User: The target is the peptidase M1 leukotriene A4 hydrolase/aminopeptidase C-terminal domain-containing protein from Chrysemys picta bellii, possibly just one domain of it.

Target sequence: MTLSNACVALSQRWIKGKESDLCSFGSADLKDLSSHQLIEFLTLLLLEAPLPVSYVNRMQEVYNFNAVNNSEIRFRWLRLCIQAKWEEAIPWALKMATEQGLTYYRASIAF

Starting 72-residue minibinder: QRFSNFELTERLRRYINLLFELFEFLDELEEEDEYFGDFKEYLIRFIREFFDVLKDFLDEEQYEYLYEILNR

The two are predicted to dock like this:
Amino acid sequence: MTLSNACVALSQRWIKGKESDLCSFGSADLKDLSSHQLIEFLTLLLLEAPLPVSYVNRMQEVYNFNAVNNSEIRFRWLRLCIQAKWEEAIPWALKMATEQGLTYYRASIAF
Amino acid sequence: QRFSNFELTERLRRYINLLFELFEFLDELEEEDEYFGDFKEYLIRFIREFFDVLKDFLDEEQYEYLYEILNR
Repeated sequence: MTLSNACVALSQRWIKGKESDLCSFGSADLKDLSSHQLIEFLTLLLLEAPLPVSYVNRMQEVYNFNAVNNSEIRFRWLRLCIQAKWEEAIPWALKMATEQGLTYYRASIAF
Repeated sequence: QRFSNFELTERLRRYINLLFELFEFLDELEEEDEYFGDFKEYLIRFIREFFDVLKDFLDEEQYEYLYEILNR
């Protein structure tokens, strides 16, 4: 089974939580999660209706996914932000999109 | 940096999802604020430069949407 109880439980806390619960989140939530589990966490969130802007703002504040170098995590994080209609994420998403476009362009001419 | 065909396909699919979601958001915001129109125009020009690569990885619905974006 690829599902960790911890990543599923954390995703449910975000999905089902009220705005008043946002203060309960902290960096310790991720302490024992692997990169694979973080990818799954974000995937589970993407399967639901978009989160409010306040939630993705809080998530950036406590988890700092903007600083993560793993592209599988970064893509999912940025999609979550854009789906939430968080305008502050626009420059971040544009930068990711253009850098990845250059990577894929270079890969395509190597074929 | 060489990718396998599978790795390139999967990376492009994720990239395309982000591109379309970003474009839709920018399109929405342009109606309210010309500042976001500049970001949208930049994104359209970028997409146009990579159209030959992108088109091969799209399903029919995505292709029609990309074509619409590029011909506005």

How does this design sit on the target?

Model: The predictions give it no reliable placement. All structures and binding changes here are computed, not measured. Each candidate is compared with the baseline, the best design so far.

User: Take Y15E with F25H, in the binder's first helix, where neither Tyr15 nor Phe25 has a settled partner. Is affinity likely to rise or fall?

Model: It is likely to fall. Both swaps make aromatic positions more polar, but the candidate still lacks a dependable pose, so contacts cannot explain the loss.

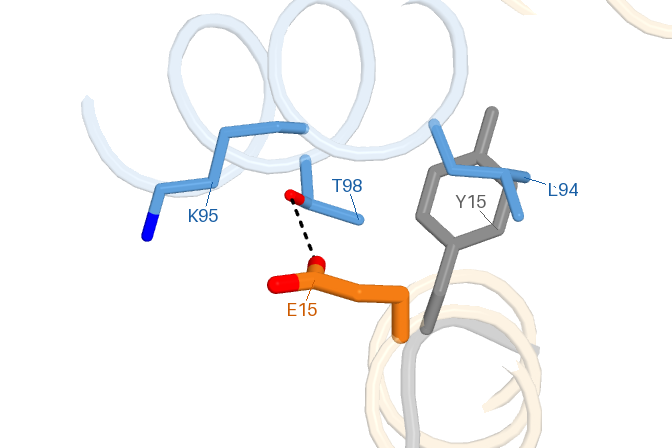
Y15E near target Leu94, Lys95 and Thr98, with the old binder overlaid on the new pose; old side chains are gray, new ones orange and target residues blue. Only one of the repeated predictions is pictured each time, with dashes for its possible hydrogen bonds; the description keeps to bonds found in a majority of the models.

User: R14A with Y15T changes neighbors in that helix, again with no established contacts. Is this candidate predicted to retain less affinity?

Model: No, far more, and it becomes the baseline. The binder now settles into place, with Ala14 against target Phe75 and Thr15 against Phe75 and Ala97. Smaller side chains probably let the helix approach closely, though neither swap can be credited alone.

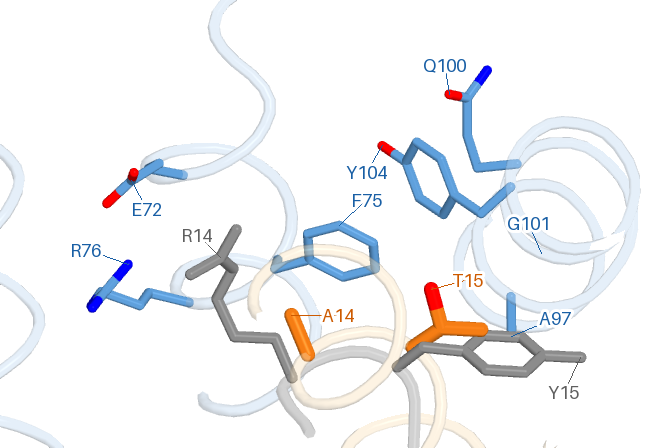
R14A and Y15T with target residues including Phe75, Ala97 and Tyr104.

User: Binder Glu21 lies against target Arg79 and Gln83, forming a salt bridge with the first and a hydrogen bond with the second. Should E21R go into affinity maturation?

Model: No, it is predicted to undermine binding. Arg21 keeps the packing and the hydrogen bond but loses the salt bridge. Placing a positive charge beside Arg79 probably adds repulsion.

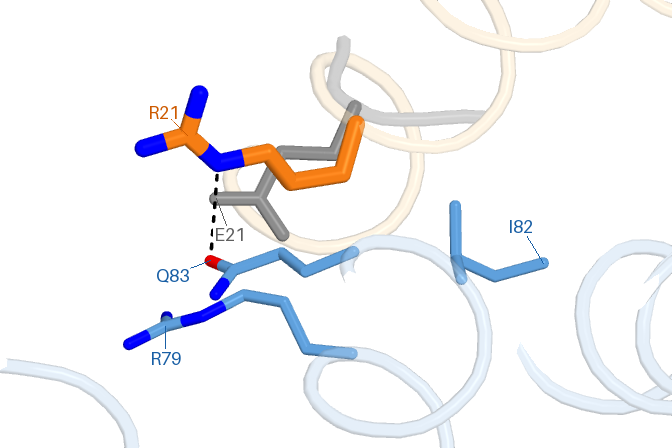
E21R with target Arg79, Ile82 and Gln83.

User: Binder Leu18, midway along the first helix, nestles among target Phe75, Leu78, Arg79, Ala93, Met96 and Ala97. Is L18F predicted to strengthen or weaken binding?

Model: Neither; predicted binding stays about the same, and the baseline stands. Phe18 reaches Ile82 but gives up Met96, while nearby contacts reshuffle. This largely hydrophobic pocket seems to accept the ring without rewarding it.

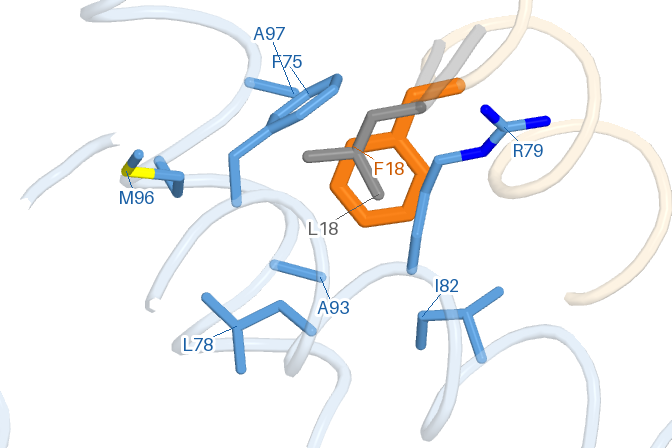
L18F with target residues including Phe75, Ile82 and Met96.

User: Next to that pocket, binder Leu19 touches target Ala97. Does L18A with L19I undermine what the baseline does well?

Model: Yes, predicted binding drops sharply and the pose becomes uncertain. Alanine would leave much of the pocket empty, a plausible cause, although the branched Ile19 may contribute.

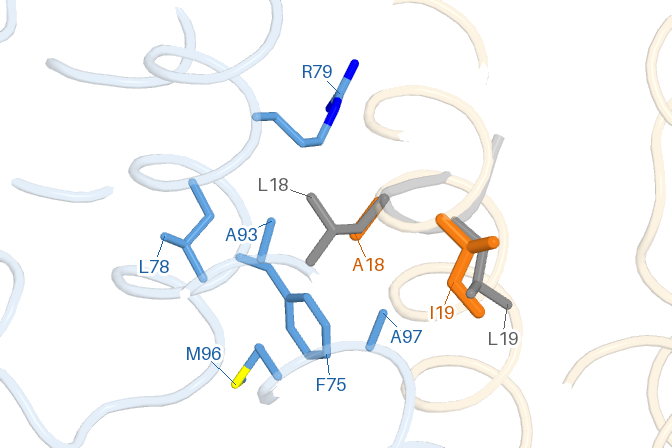
L18A and L19I overlaid on the earlier pose, with target residues including Phe75, Leu78 and Ala97.

User: Return to binder Glu21, which pairs with target Arg79 and Gln83. Is E21D likely to gain or lose affinity?

Model: It is likely to gain, and becomes the baseline. Asp21 keeps the salt bridge and hydrogen bond, and both it and binder Leu22 now touch target Ile82. The shorter acid may allow a snugger fit while preserving the charge pairing.

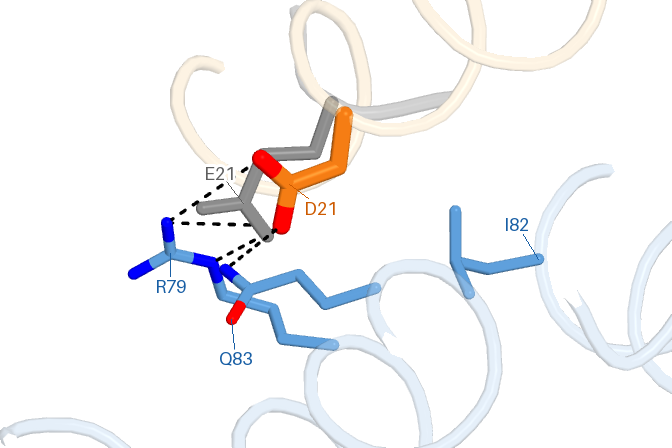
E21D with target Arg79, Ile82 and Gln83.

User: Binder Leu8, early in the first helix, rests on target Tyr104, Ala107, Ser108 and Phe111. Is L8Y expected to retain less affinity?

Model: Yes, much less. The binder no longer has a reliable placement. Tyrosine's rigid ring and hydroxyl probably fit poorly in a space that suits leucine.

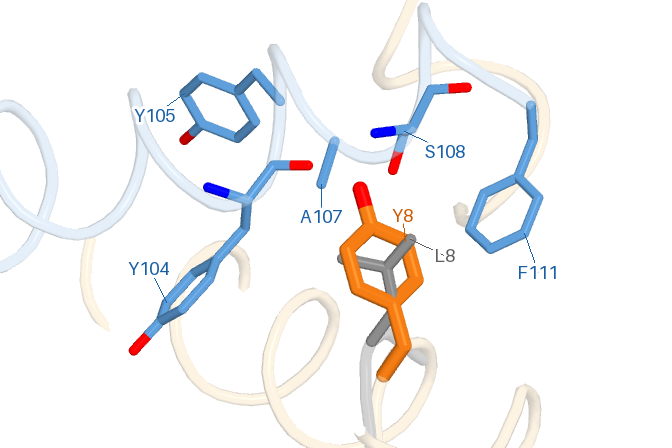
L8Y overlaid on the earlier pose, with target residues including Tyr104, Ser108 and Phe111.

User: Binder Phe25 covers target Ile82, Lys85, Trp86, Glu87 and Ile90, and Phe36 in the binder's second helix also meets Ile90. Should F25L with F36Y go forward?

Model: It is optional, since predicted binding seems unaffected, and the baseline stays. Leu25 loses Trp86 and Glu87, while Tyr36 keeps Ile90 and hydrogen-bonds to Glu87. Binder Arg11 also gains a salt bridge with target Glu72. The gains and losses may cancel.

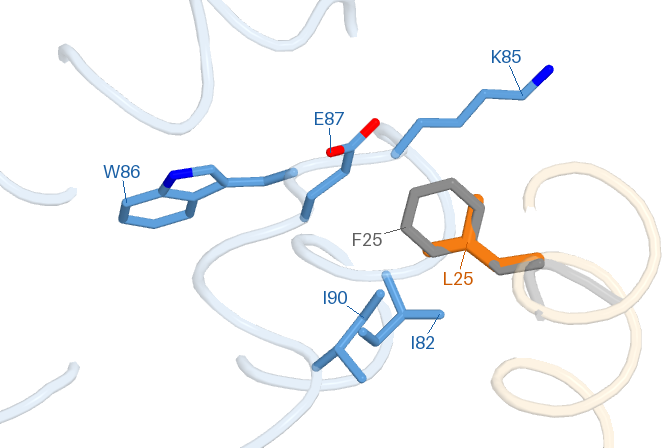
F25L with target Ile82, Lys85, Trp86, Glu87 and Ile90.

User: Binder Arg2 sits in a loop with no lasting target contact. Arg11, in the first helix, hydrogen-bonds to target Ser71 and Tyr104 and leans on that tyrosine. Is R2P with R11Q predicted to strengthen or weaken binding?

Model: It is predicted to weaken it. Pro2 stays clear of the target and Gln11 keeps the same interactions, so the contacts don't explain this result.

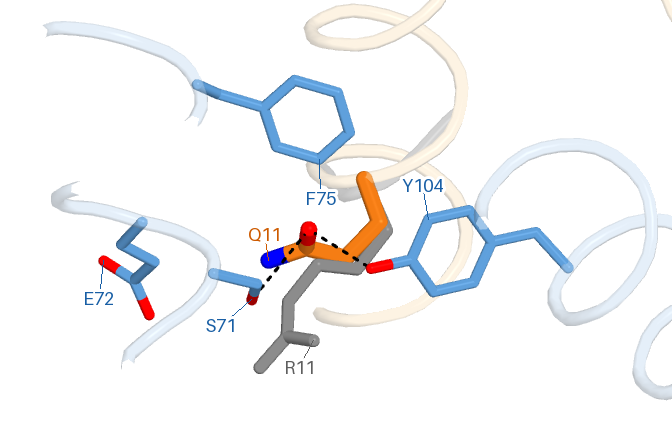
R11Q with target Ser71, Glu72, Phe75 and Tyr104.

User: Now combine R11Q, at that Ser71 and Tyr104 site, with D21N. Binder Asp21 bridges to target Arg79, touches Ile82 and hydrogen-bonds to Gln83. Does this pair undermine the baseline?

Model: Yes, severely, in the prediction. Gln11 again keeps its partners, but Asn21 has only a hydrogen bond to Arg79, and binder Leu22 loses Ile82. A neutral amide cannot form the salt bridge, which probably accounts for part of the drop.

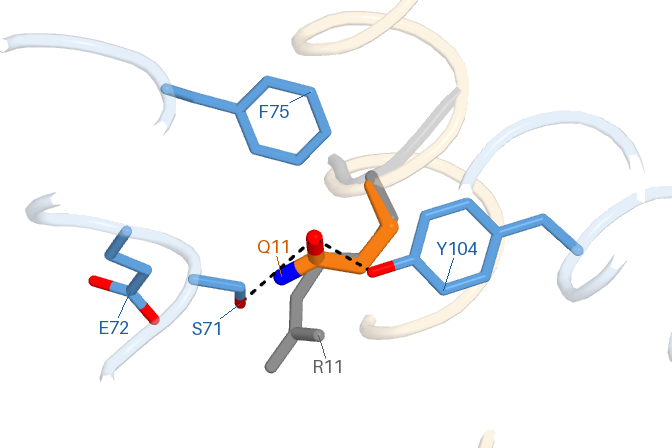
R11Q with target Ser71, Glu72, Phe75 and Tyr104.

User: Binder Glu7, in the first helix, has no steady partner, whereas Asp21 has target Arg79, Ile82 and Gln83. Is E7V with D21N likely to gain or lose affinity?

Model: It is likely to lose a great deal, and no dependable pose remains. Both candidates carrying Asn21 fare badly, which points toward the missing charge, though valine's weak preference for helices could also matter.

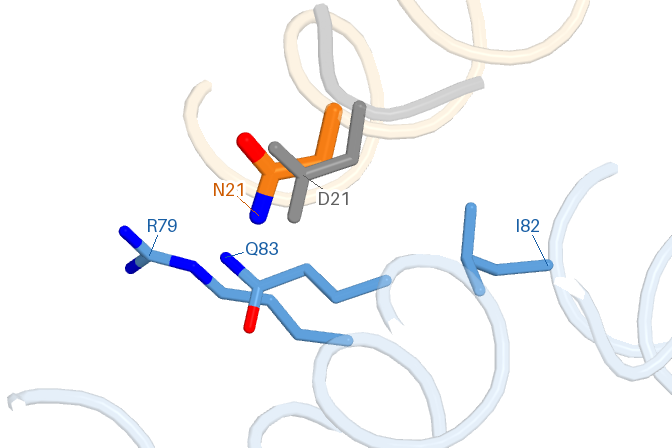
D21N with target Arg79, Ile82 and Gln83.

User: Binder Leu22 packs against target Ile82, Ile90, Ala93 and Leu94, beside Phe25 on the patch around Trp86. Is L22A with F25L predicted to retain less affinity?

Model: Yes, far less. Ala22 only grazes Ile82 and Leu94, Leu25 loses Trp86 and Glu87, and binder Asp21 no longer packs against Ile82 or Gln83. Since F25L is tolerated alongside F36Y, the gap at position 22 is the likelier cause, but the swaps may compound.

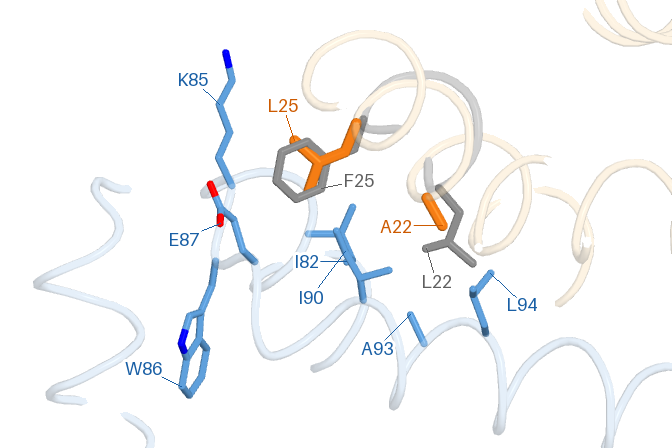
L22A and F25L with target residues including Ile82, Trp86, Ile90 and Leu94.

User: What about R11Q alone, replacing the arginine that holds target Ser71 and Tyr104? Should it go into affinity maturation?

Model: No, it is predicted to reduce binding. Here Gln11 keeps only the hydrogen bond to Ser71. Because it retains Tyr104 in the paired candidates, that lost contact is an incomplete explanation; arginine's positive charge near target Glu72 may also help.

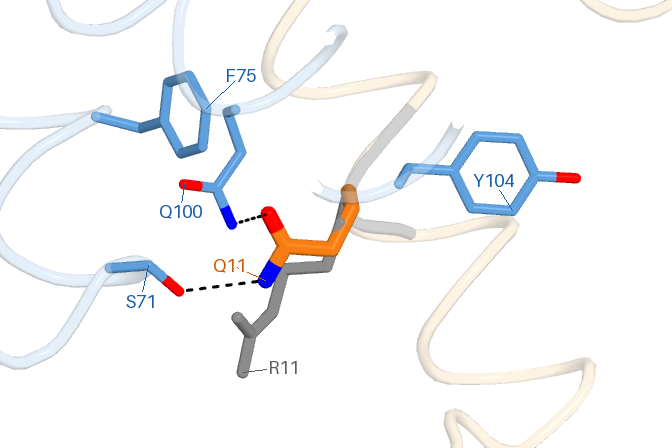
R11Q with target Ser71, Phe75, Gln100 and Tyr104.

User: L8V with L18F changes the binder leucines on the target's Tyr104 patch and in its Phe75 pocket. Is binding predicted to strengthen or weaken?

Model: It is predicted to weaken greatly. Val8 keeps leucine's partners, and Phe18 again trades Met96 for Ile82. Despite some new contacts elsewhere, binder Asp21 loses its salt bridge, Asn17 loses target Arg79 and Phe3 loses target Tyr104. Together the swaps may shift how the helix sits.

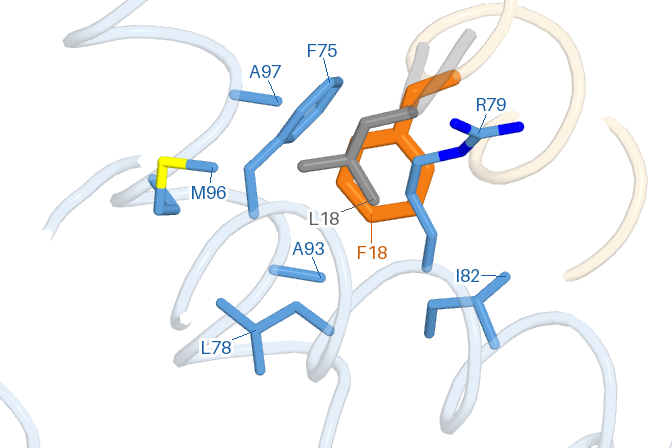
L18F with target residues including Phe75, Arg79 and Ile82.

User: Binder Leu8 spans target Tyr104, Ala107, Ser108 and Phe111. Does L8V alone undermine the baseline?

Model: Yes, predicted binding falls, though less than with L18F added. Val8 now reaches only Ser108. With tyrosine also faring poorly, the site appears to prefer leucine's length and shape.

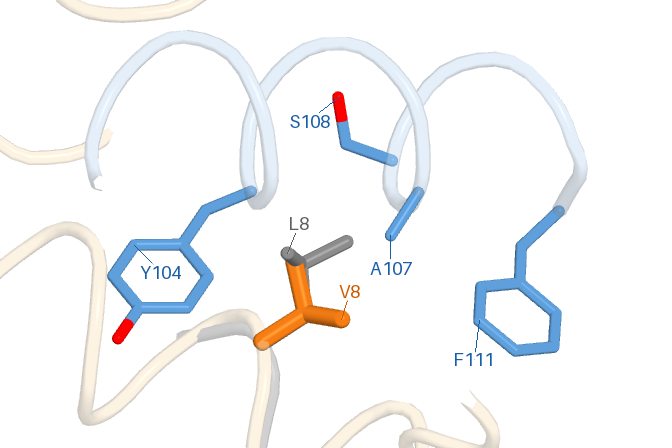
L8V with target Tyr104, Ala107, Ser108 and Phe111.

User: Binder Ala14 rests against target Phe75. Is A14G likely to gain or lose affinity?

Model: It is likely to lose. Gly14 hardly meets Phe75, and binder Glu10 comes close to the like-charged target Glu72. Alanine's methyl group probably supplies both packing and helix stability.

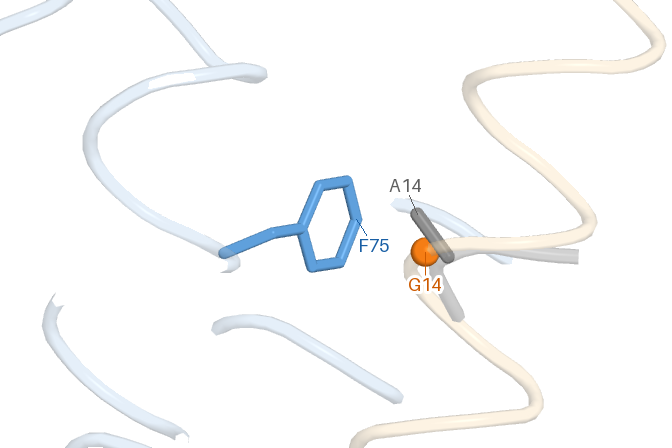
A14G with target Phe75.

User: Which design is best overall?

Model: The one carrying R14A, Y15T and E21D. It has a confidently modelled interface and is predicted to bind far better than the start.

Final sequence: QRFSNFELTERLRATINLLFDLFEFLDELEEEDEYFGDFKEYLIRFIREFFDVLKDFLDEEQYEYLYEILNR

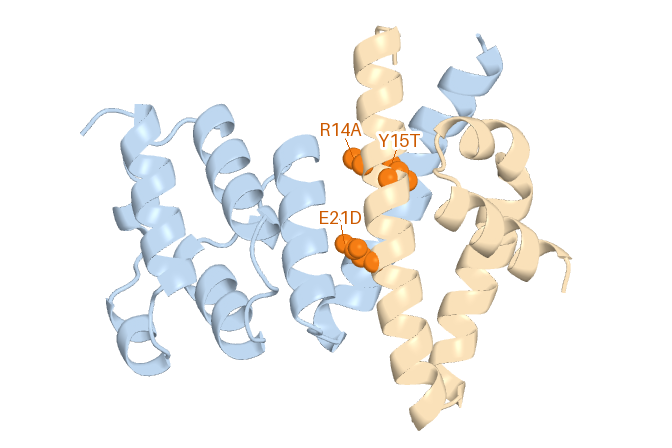
The final complex, with the target pale blue, the binder pale orange and side chains that differ from the start as orange spheres.

User: What does this target want from a binder?

Model: The predictions favor a first helix laid closely along the target's helices, with Leu8 against Tyr104 and Phe111, a large hydrophobic residue at 18 in the Phe75 pocket, and Leu22 and Phe25 around Ile82 and Ile90. They favor small residues at binder positions 14 and 15, here alanine and threonine, along with arginine at 11 and an acid at 21, preferably aspartate, facing target Arg79. The second helix adds mostly hydrophobic packing, including Phe39, Phe46 and Phe50 against target Leu94, Thr98 and Tyr105, though these positions are untested.

They disfavor tyrosine or valine at binder position 8, glutamine at 11, glycine at 14 and arginine at 21. From paired swaps, with less certainty, they also argue against asparagine at 21 and against shrinking Leu18 or Leu22 to alanine.